# Fitting a minibinder to a periplasmic heavy metal sensor

The surface that the binder covered was mostly helical, with lysines and arginines scattered among hydrophobic side chains. It belonged to a periplasmic heavy metal sensor from Alteromonadales.

The target sequence: MKKLTGAIIALTFTVAAATQAYATGFGDRIASKLDLTPEQTVQFQEVQSKRKAQMEDGLKIREQIKALASSGDIDGAAILAGQQAEKKVRTMYALKTELTSFLTKEQIGTLAEIRDHMTEKKERLKKFISNK

The starting design, a minibinder of 85 residues: MDELLYFLTEVAEDKRKAGDEESARILDNIAENVFRIMEKEEEAEDGGSYSLEVYKLFQRIEEAISKGNYKEAKKLLAENGYSVD

This is the structural model for those sequences.
């Protein structure tokens, strides 16, 4: 019982992480709007998982940069910041290339429309809050 | 980070169209709180960088909303000092 319960929790955590990368929330909405095939869905999940891992890693490194700067090691902070900036650019283009490698031109166009819609919704909310 | 805001507003619109105005109102409130956190994080850091804690908080909120657990999302906001109500 206890081992089975632990295994279920571990499997749920693993499935939940993969599900968060694709099957729940924002990822699900994007997959639906793009009308992805089952194969494209798996590929999209993999890209989103890599994006999330890169974002989390970048935020952890940023904390390290701040800690170095706070301790007076400005040279160390600057070196790490430069390395992270280079890595971020290289990773961003690699993920963009991977993402577009399995999408159609129509699906890529829909992604651009979604990005514009996200901006519009944010601006509408900003105006709504400002008028309160 | 914009991804969570988009998701919240999309789900709120779905609920509104389905006639579920109570869920839509709750989701709009959560979206407002998320937006205010985003603004504070952008003010605190040049270029709109977010803390790791806020990033993880938003992941947990997204998961809660995707499961329909709006109470948990509001609790997460309150526990982290980001909700006014």
């Amino acid at each position: 019982m206890k081992k089975l319960t632990g295994a279920i929790i571990a499997l749920t955590f693993t499935v939940a992480a993969a599900t968060q990368a694709y099957a729940t929330g924002f990822g699900d909405r994007i997959a639906s709007k793009l009308d992805l095939t089952p194969e494209q869905t798996v590929q999209f999940q993999e890209v989103q998982s890599k994006r999330k891992a890169q974002m989390e890693d970048g935020l952890k490194i940023r904390e390290q940069i701040k800690a170095l700067a706070s301790s007076g090691d400005i040279d160390g902070a600057a070196i790490l910041a430069g390395q992270q900036a280079e890595k971020k650019v290289r990773t961003m283009y690699a993920l963009k290339t991977e993402l577009t490698s399995f999408l159609t031109k129509e699906q890529i166009g829909t992604l651009a429309e979604i990005r514009d819609h996200m901006t519009e919704k944010k601006e509408r909310l900003k105006k709504f809050i400002s008028n309160k | 980070m914009d991804e969570l805001l988009y998701f919240l507003t999309e789900v709120a619109e779905d609920k509104r169209k389905a006639g579920d105005e109570e869920s839509a109102r709750i989701l709009d409130n959560i979206a407002e709180n998320v937006f205010r956190i985003m603004e504070k994080e952008e003010e605190a850091e040049d270029g709109g960088s977010y803390s790791l804690e806020v990033y993880k908080l938003f992941q947990r909120i997204e998961e809660a909303i995707s499961k329909g657990n709006y109470k948990e999302a509001k609790k997460l906001l309150a526990e982290n000092g980001y909700s006014v109500d």

Every structure and outcome here came from a model's prediction, and none from an experiment. A script chose the edits, always in the binder, and each candidate was built from and compared with the best design so far, called the reference.

## The first two helices

In the first candidate, Tyr6 went to Phe, Glu32 to Lys and Glu62 to Ala. It ranked far lower than the starting design and could not be placed reliably on the target. The original tyrosine had nestled among the target's Phe26, Lys33, Ile114, His117, Met118 and Lys121, while Glu32 had paired with target Lys132 and Glu62 had hydrogen-bonded to the backbone of target Phe26. Any of these edits could have mattered.

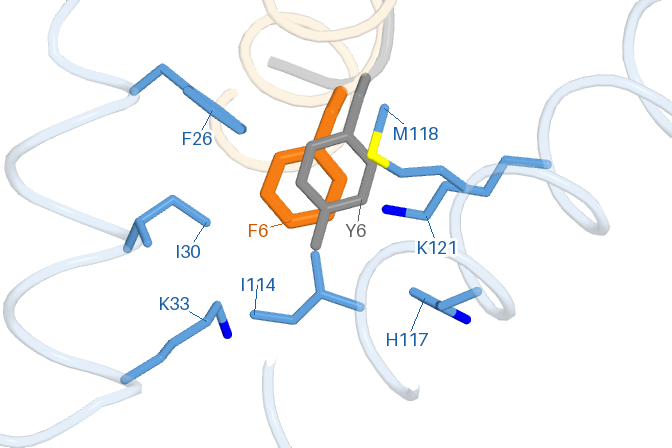
Tyr6 to Phe near target Phe26, His117 and Met118, with the old side chain gray, the new one orange and target residues blue. Only one of the repeated predictions is pictured each time, with dashes for its possible hydrogen bonds; some don't hold up in repeat predictions, and the text doesn't count them.

Next came Phe7 to Tyr, Glu10 to Lys and Phe35 to Trp. The predicted effect was strongly negative, again with no trustworthy pose. Glu10 had formed salt bridges with the target's Arg29, Lys33 and Lys121, so a lysine there plausibly met repulsion. The aromatic edits, beside target Phe26 and Leu125 respectively, could not be judged separately.

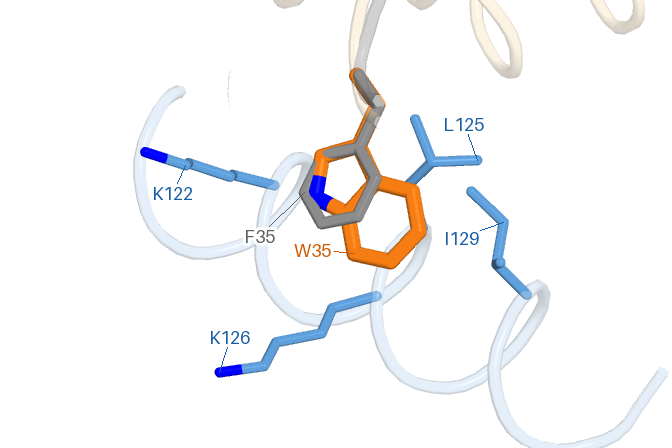
Phe35 to Trp, laid onto the earlier design's pose, beside target Lys122, Leu125, Lys126 and Ile129.

Changing Phe7 to Ala, Asp14 to Ala and Glu42 to Gln was predicted to be severely damaging. The binder's position was uncertain, leaving only the old contacts as a guide. The edits removed a ring that had rested on target Gly25, Phe26 and Arg29, along with the charges that had paired with target Arg29 and Lys122.

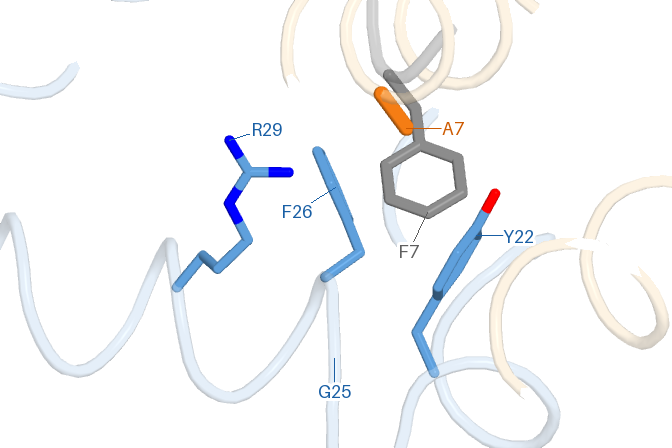
Phe7 to Ala, with target Gly25, Phe26 and Arg29.

## The loop before the third helix

A candidate combining Met38 to Ile, Ser49 to Glu and Tyr50 to Pro came out ahead in the prediction and became the reference. Ser49 had hydrogen-bonded to target Arg62, whereas glutamate made salt bridges to target Arg62 and Lys88, plus a backbone hydrogen bond to that arginine. Pro50 also gained a backbone hydrogen bond there, where tyrosine had only grazed the surface. Ile38, like the methionine, hardly reached target Lys122. Better charge matching and a stiffer loop were plausible explanations, though no edit was isolated.

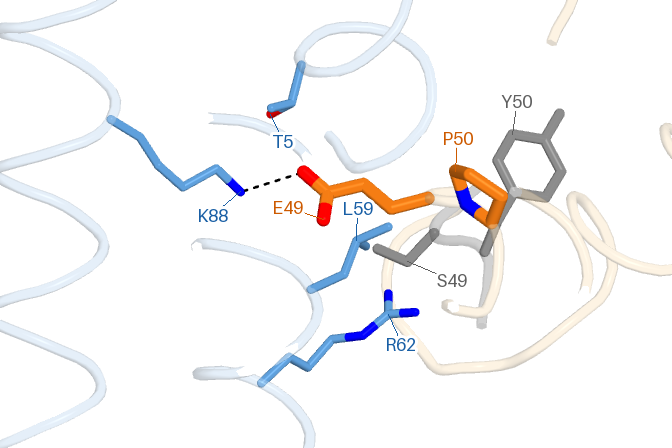
Ser49 to Glu and Tyr50 to Pro, with target Leu59, Arg62 and Lys88.

## Around the target's Arg29 and its last helix

With those edits carried forward, Thr9 to Ser, Asp14 to Leu and Gly47 to Gln were predicted to diminish binding sharply. Serine preserved threonine's hydrogen bond to target Lys121, and position 47 had no lasting contact either way. Leucine, however, could not replace the salt bridge from Asp14 to target Arg29, which made it the likeliest cause. The binder's Asp46 also lost its hold on target Arg62 and Lys66.

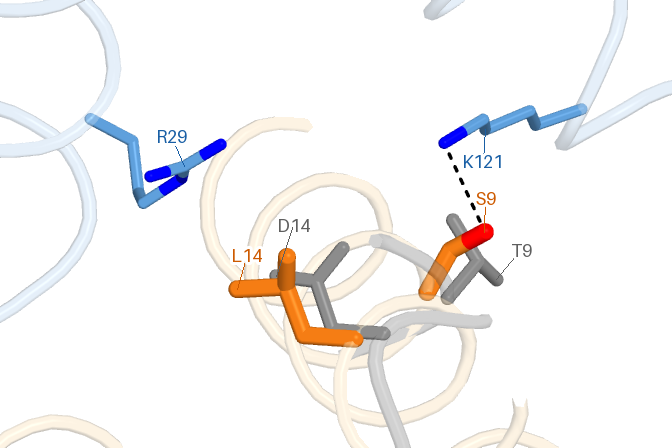
Thr9 to Ser and Asp14 to Leu, with target Arg29 and Lys121.

The candidate with Asp14 to Gly, Glu42 to Asp and Ala44 to Val ranked lower. The shorter acid at 42 still reached target Lys122, and position 44 stayed out of the interface. Glycine gave up the salt bridge to target Arg29 and, being so flexible, may also have weakened the first helix.

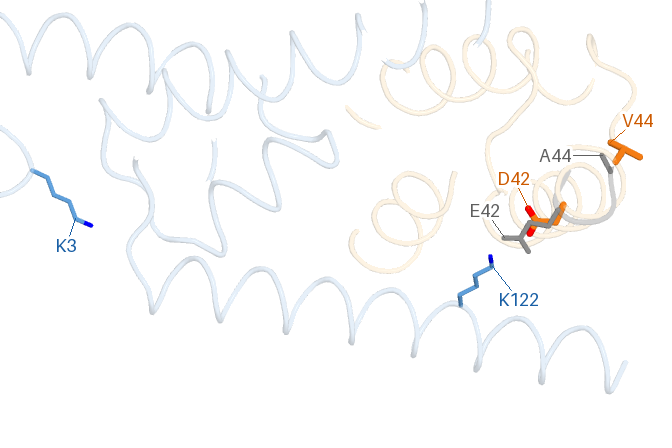
Glu42 to Asp and Ala44 to Val, with target Lys3 and Lys122.

Phe7 to Tyr together with Phe35 to Tyr was predicted to boost binding, and both edits passed into the new reference. Each ring kept its neighbours: target Gly25 and Phe26 for Tyr7, and target Lys122, Leu125, Lys126 and Ile129 for Tyr35. In the binder's loop, Glu45 replaced Asp46 as the partner of target Lys66. A hydroxyl can suit a partly exposed ring, but the contacts gave no clear reason for the gain.

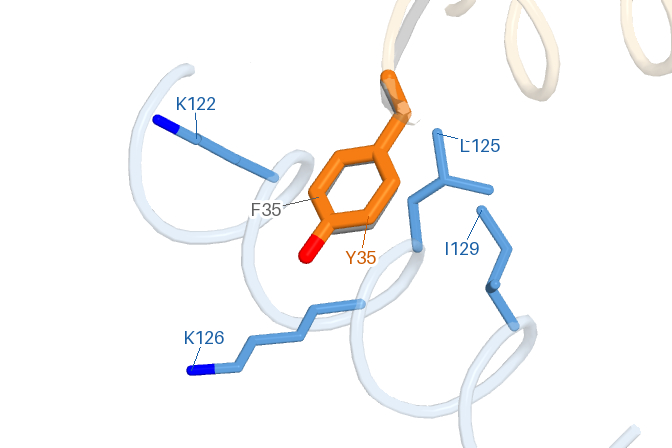
Phe35 to Tyr among target Lys122, Leu125, Lys126 and Ile129.

For Glu13 to Met with Glu32 to Arg, the predicted effect was negative. Neither residue at 13 engaged the target consistently. Arg32 lay against target Phe128 and Ile129 but lacked the glutamate's salt bridge to target Lys132, suggesting that the extra packing did not repay the charge reversal.

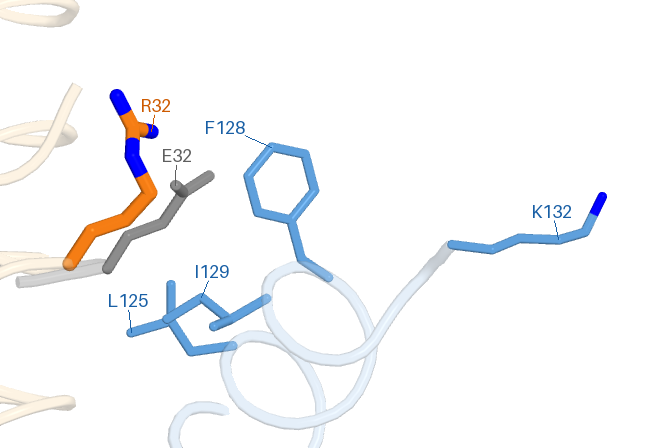
Glu32 to Arg, with target Phe128, Ile129 and Lys132.

## The first and third helices

Val11 to Phe, Tyr55 to His and Glu62 to Val left the next candidate far behind in the prediction. Phe11 found no stable partner, and His55 stayed on target Met55 and Leu59 while trading target Glu56 for Ala16. Val62 touched target Gln20 and Ala21, but its side chain could not accept the hydrogen bonds that glutamate had received from the backbone of target Gly25 and Phe26. That loss may have weighed heavily.

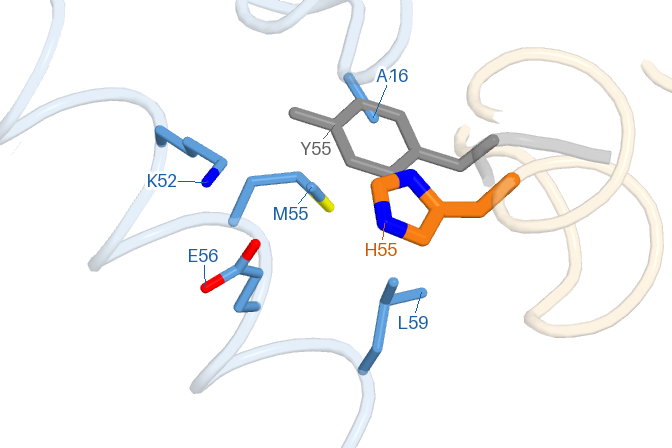
Tyr55 to His, with target Ala16, Met55, Glu56 and Leu59.

The pairing of Leu5 to Ile and Glu62 to Ile was predicted to be damaging. Ile5 kept target Lys122 but lost target Leu125, perhaps because it branches closer to the backbone. Ile62 gave up the hydrogen bonds to target Gly25 and Phe26, and the binder's Glu3 parted from target Arg51. Both packing and polar contacts could therefore have contributed.

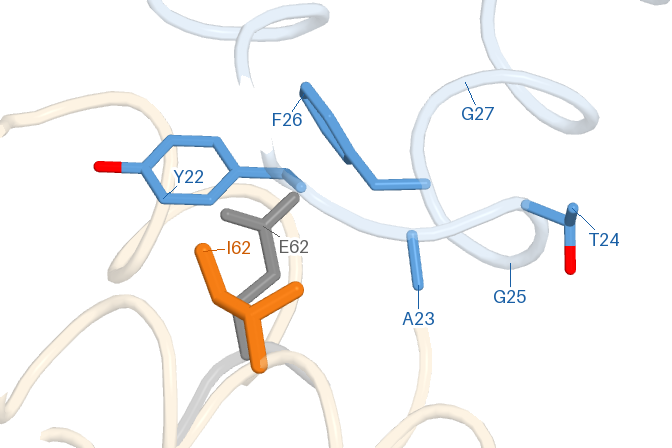
Glu62 to Ile, beside the target stretch from Tyr22 to Gly27.

With Tyr7 to Phe, Glu45 to Asn and Glu53 to Lys, the ranking hardly moved, and the reference stayed. Phenylalanine covered target Gly25 and Phe26 just as tyrosine had, and position 53 remained unengaged. Asn45 lost the salt bridges to target Arg62 and Lys66, so those pairs, like the hydroxyl at 7, appeared dispensable.

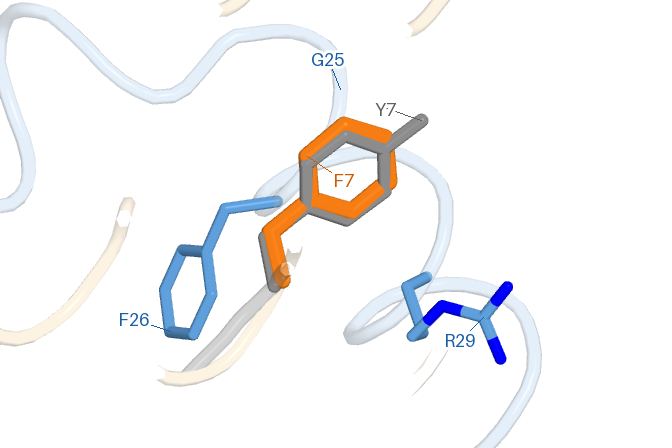
Tyr7 to Phe, with target Gly25, Phe26 and Arg29.

Another candidate carried Asp2 to Glu, Tyr6 to Phe and Glu10 to Leu, and it ranked far lower. Glu2 still paired with target Lys122, but the binder shifted, and Phe6 retained only target Phe26 and Met118 from the tyrosine's broad footprint. Leu10 settled on those same hydrophobic residues, leaving behind the salt bridges to target Arg29, Lys33 and Lys121. The original polar groups had probably helped hold this helix in register.

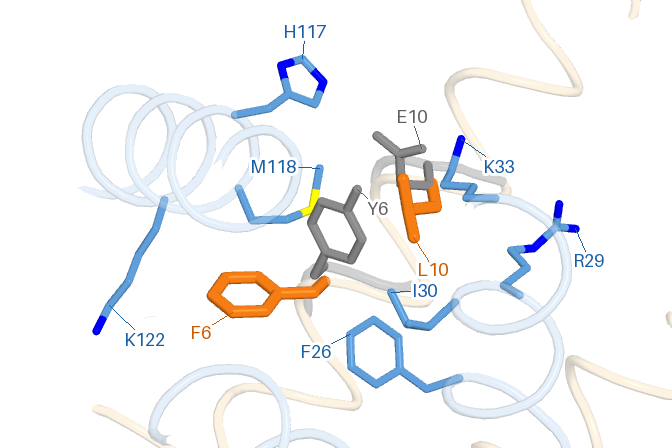
Tyr6 to Phe and Glu10 to Leu, with target Phe26, Arg29, Lys33 and Met118.

## The patch around the target's Glu56

Glu39 to Ala and Lys56 to Arg were predicted to be tolerated, with no gain to carry forward. Position 39 lay outside the interface. The binder's Arg56 maintained the lysine's salt bridge to target Glu56, though it also approached the like charge of target Lys60. Elsewhere, the binder's Glu10 lost its bridge to target Arg29 without an evident net cost.

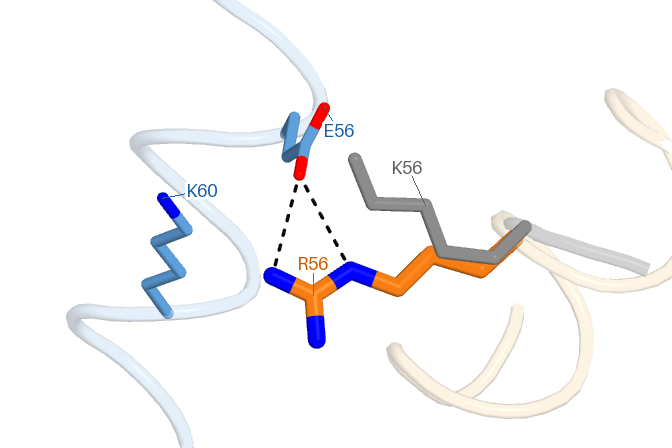
Lys56 to Arg, with target Glu56 and Lys60.

A candidate with Glu45 to Asn and Tyr55 to Phe came out about level in the prediction and was not kept. Phenylalanine lay across target Met55, Glu56 and Leu59 as tyrosine had, suggesting that the ring sufficed. Once more, the salt bridges from position 45 to target Arg62 and Lys66 disappeared with little apparent consequence.

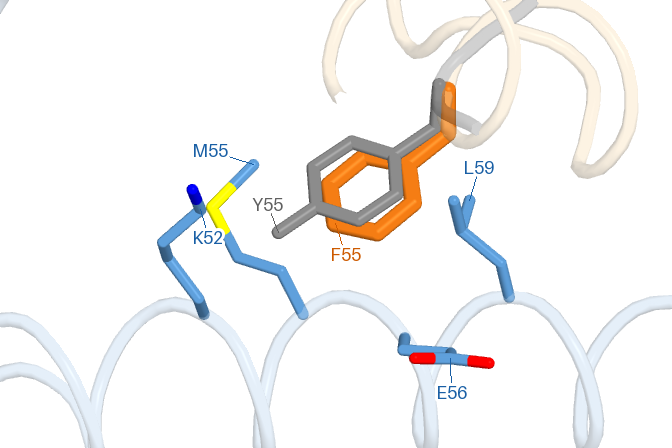
Tyr55 to Phe, with target Met55, Glu56 and Leu59.

## The basic cluster opposite the first helix

Glu10 to Asp, made alongside Tyr55 to Met, was predicted to diminish binding. Aspartate kept the salt bridges to target Arg29, Lys33 and Lys121 but no longer packed against Lys121. Methionine only brushed target Met55 and Glu56, where the ring had also covered target Leu59. Either the shorter acid or the missing ring could have been responsible.

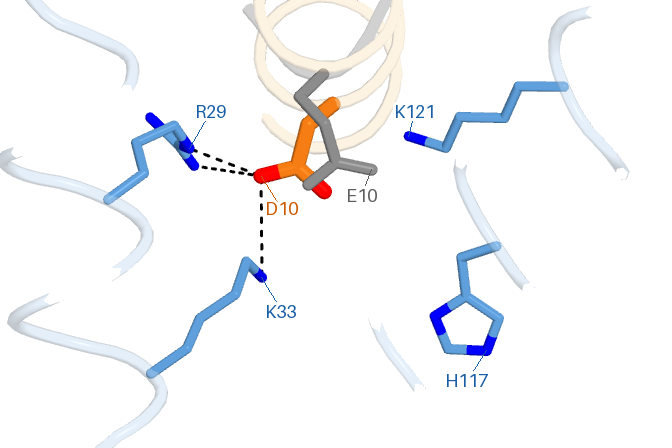
Glu10 to Asp, with target Arg29, Lys33 and Lys121.

The combination of Tyr7 to Phe, Glu10 to Asp and Pro50 to Tyr also ranked lower. Phe7 extended its contacts to target Thr24 and Arg29, while Asp10 held its salt bridges but lost its packing against target Arg29 and Lys121. Tyr50 lacked proline's backbone hydrogen bond to target Arg62. Glutamate's extra length thus looked useful, although the loop edit offered another explanation.

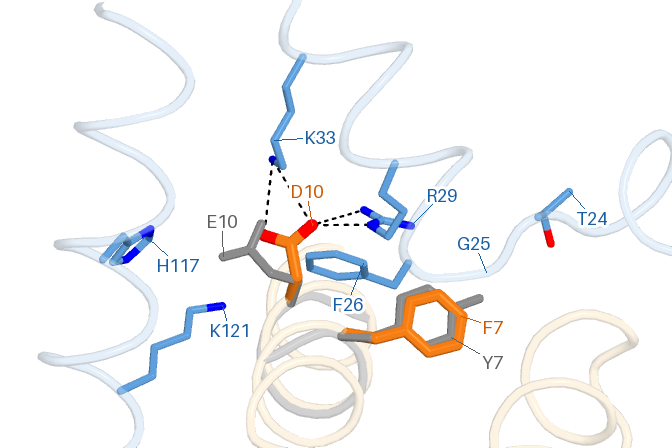
Glu10 to Asp and Tyr7 to Phe, with target Phe26, Arg29, Lys33 and Lys121.

## The patches around the target's Leu125 and Leu59

Leu5 to Phe with Glu49 to Gln came out behind in the prediction. Neutral glutamine lost the salt bridge to target Lys88. Phe5 kept target Lys122 and Leu125 and also reached target Lys121, while the binder's Glu10 stopped packing on that lysine and its Glu32 separated from target Lys132. The bulkier ring may have disturbed its neighbours.

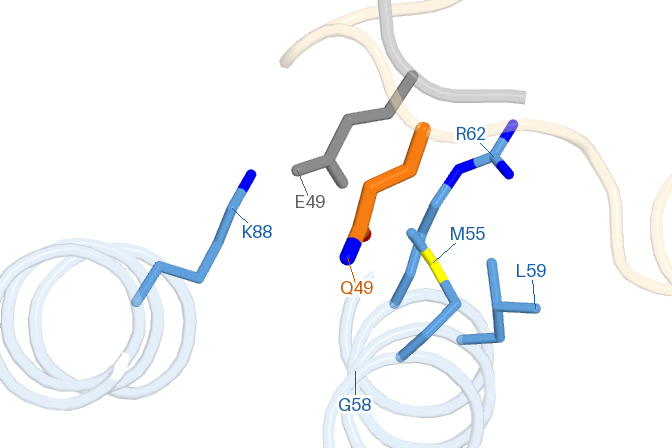
Glu49 to Gln, with target Met55, Arg62 and Lys88.

When Glu10 went to Ile and Tyr35 to Arg, the predicted effect was strongly negative. Isoleucine merely skimmed target Arg29 and Lys33, with none of the glutamate's salt bridges. Arg35 stayed on target Leu125 and Ile129 but lost target Lys122 and Lys126. Removing an acid and adding a base probably both suited this positively charged surface poorly.

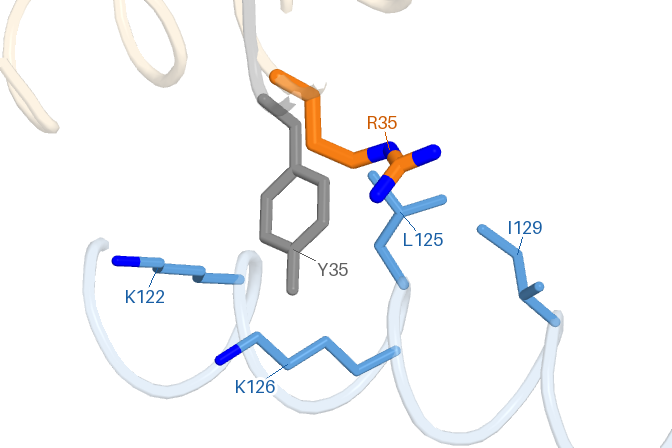
Tyr35 to Arg, with target Lys122, Leu125, Lys126 and Ile129.

Glu49 to Gln and Tyr55 to His ranked about even with the reference, which was retained. Histidine lost target Met55 but rested on target Glu56 and Leu59 and hydrogen-bonded to the former. Gln49 again lacked the bridge to target Lys88. Since these edits were tolerated together, their earlier setbacks more likely arose from their companions: Phe5 in one case, and Val62 or Phe11 in the other.

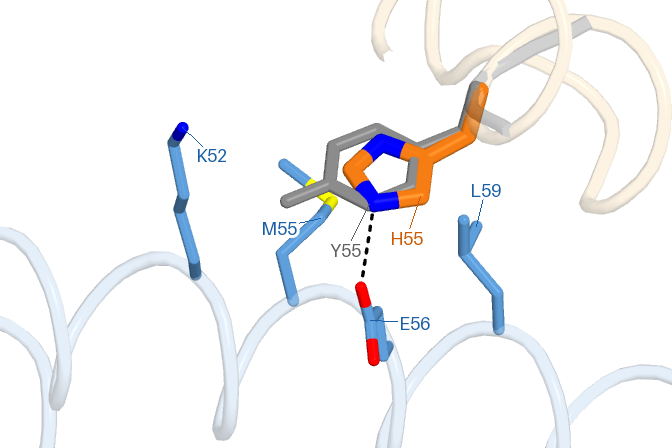
Tyr55 to His, with target Lys52, Met55, Glu56 and Leu59.

## The whole interface

The best design overall ranked higher than the start and carried Phe7 to Tyr, Phe35 to Tyr, Met38 to Ile, Ser49 to Glu and Tyr50 to Pro. Its interface was predicted with confidence.

The final sequence: MDELLYYLTEVAEDKRKAGDEESARILDNIAENVYRIIEKEEEAEDGGEPSLEVYKLFQRIEEAISKGNYKEAKKLLAENGYSVD

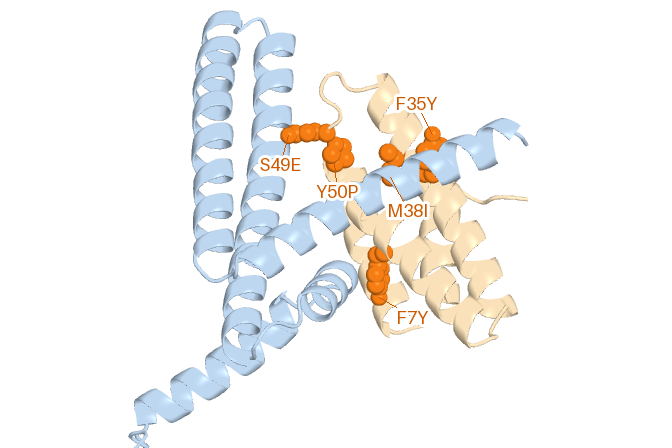
The final complex, with the target pale blue, the binder pale orange and side chains that differ from the start as orange spheres.

The predictions favored an acidic binder face with well-placed aromatic rings, although every edit came in company, so each position's role remained an inference. On the first helix, they preferred Glu10 facing target Arg29, Lys33 and Lys121, Asp14 paired with target Arg29, Tyr6 against target Phe26 and Met118, and Leu5 against target Leu125. Elsewhere they favored Glu32 beside target Lys132, and Glu62 accepting hydrogen bonds from the backbone of target Gly25 and Phe26.

Among the binder's other rings, position 7 accepted Phe or Tyr, position 55 accepted Tyr, Phe or His, and the highest-ranked designs had Tyr at 35. Glu49 and Pro50 belonged to the preferred loop, though the charges at 45 and 49 appeared optional. The things to avoid, by these predictions, were hydrophobic replacements for the acids at 10, 14 and 62, positive charges at 10, 32 and 35, and probably also a shorter acid at 10, a reshaped side chain at 5 or the loss of the hydroxyl at 6.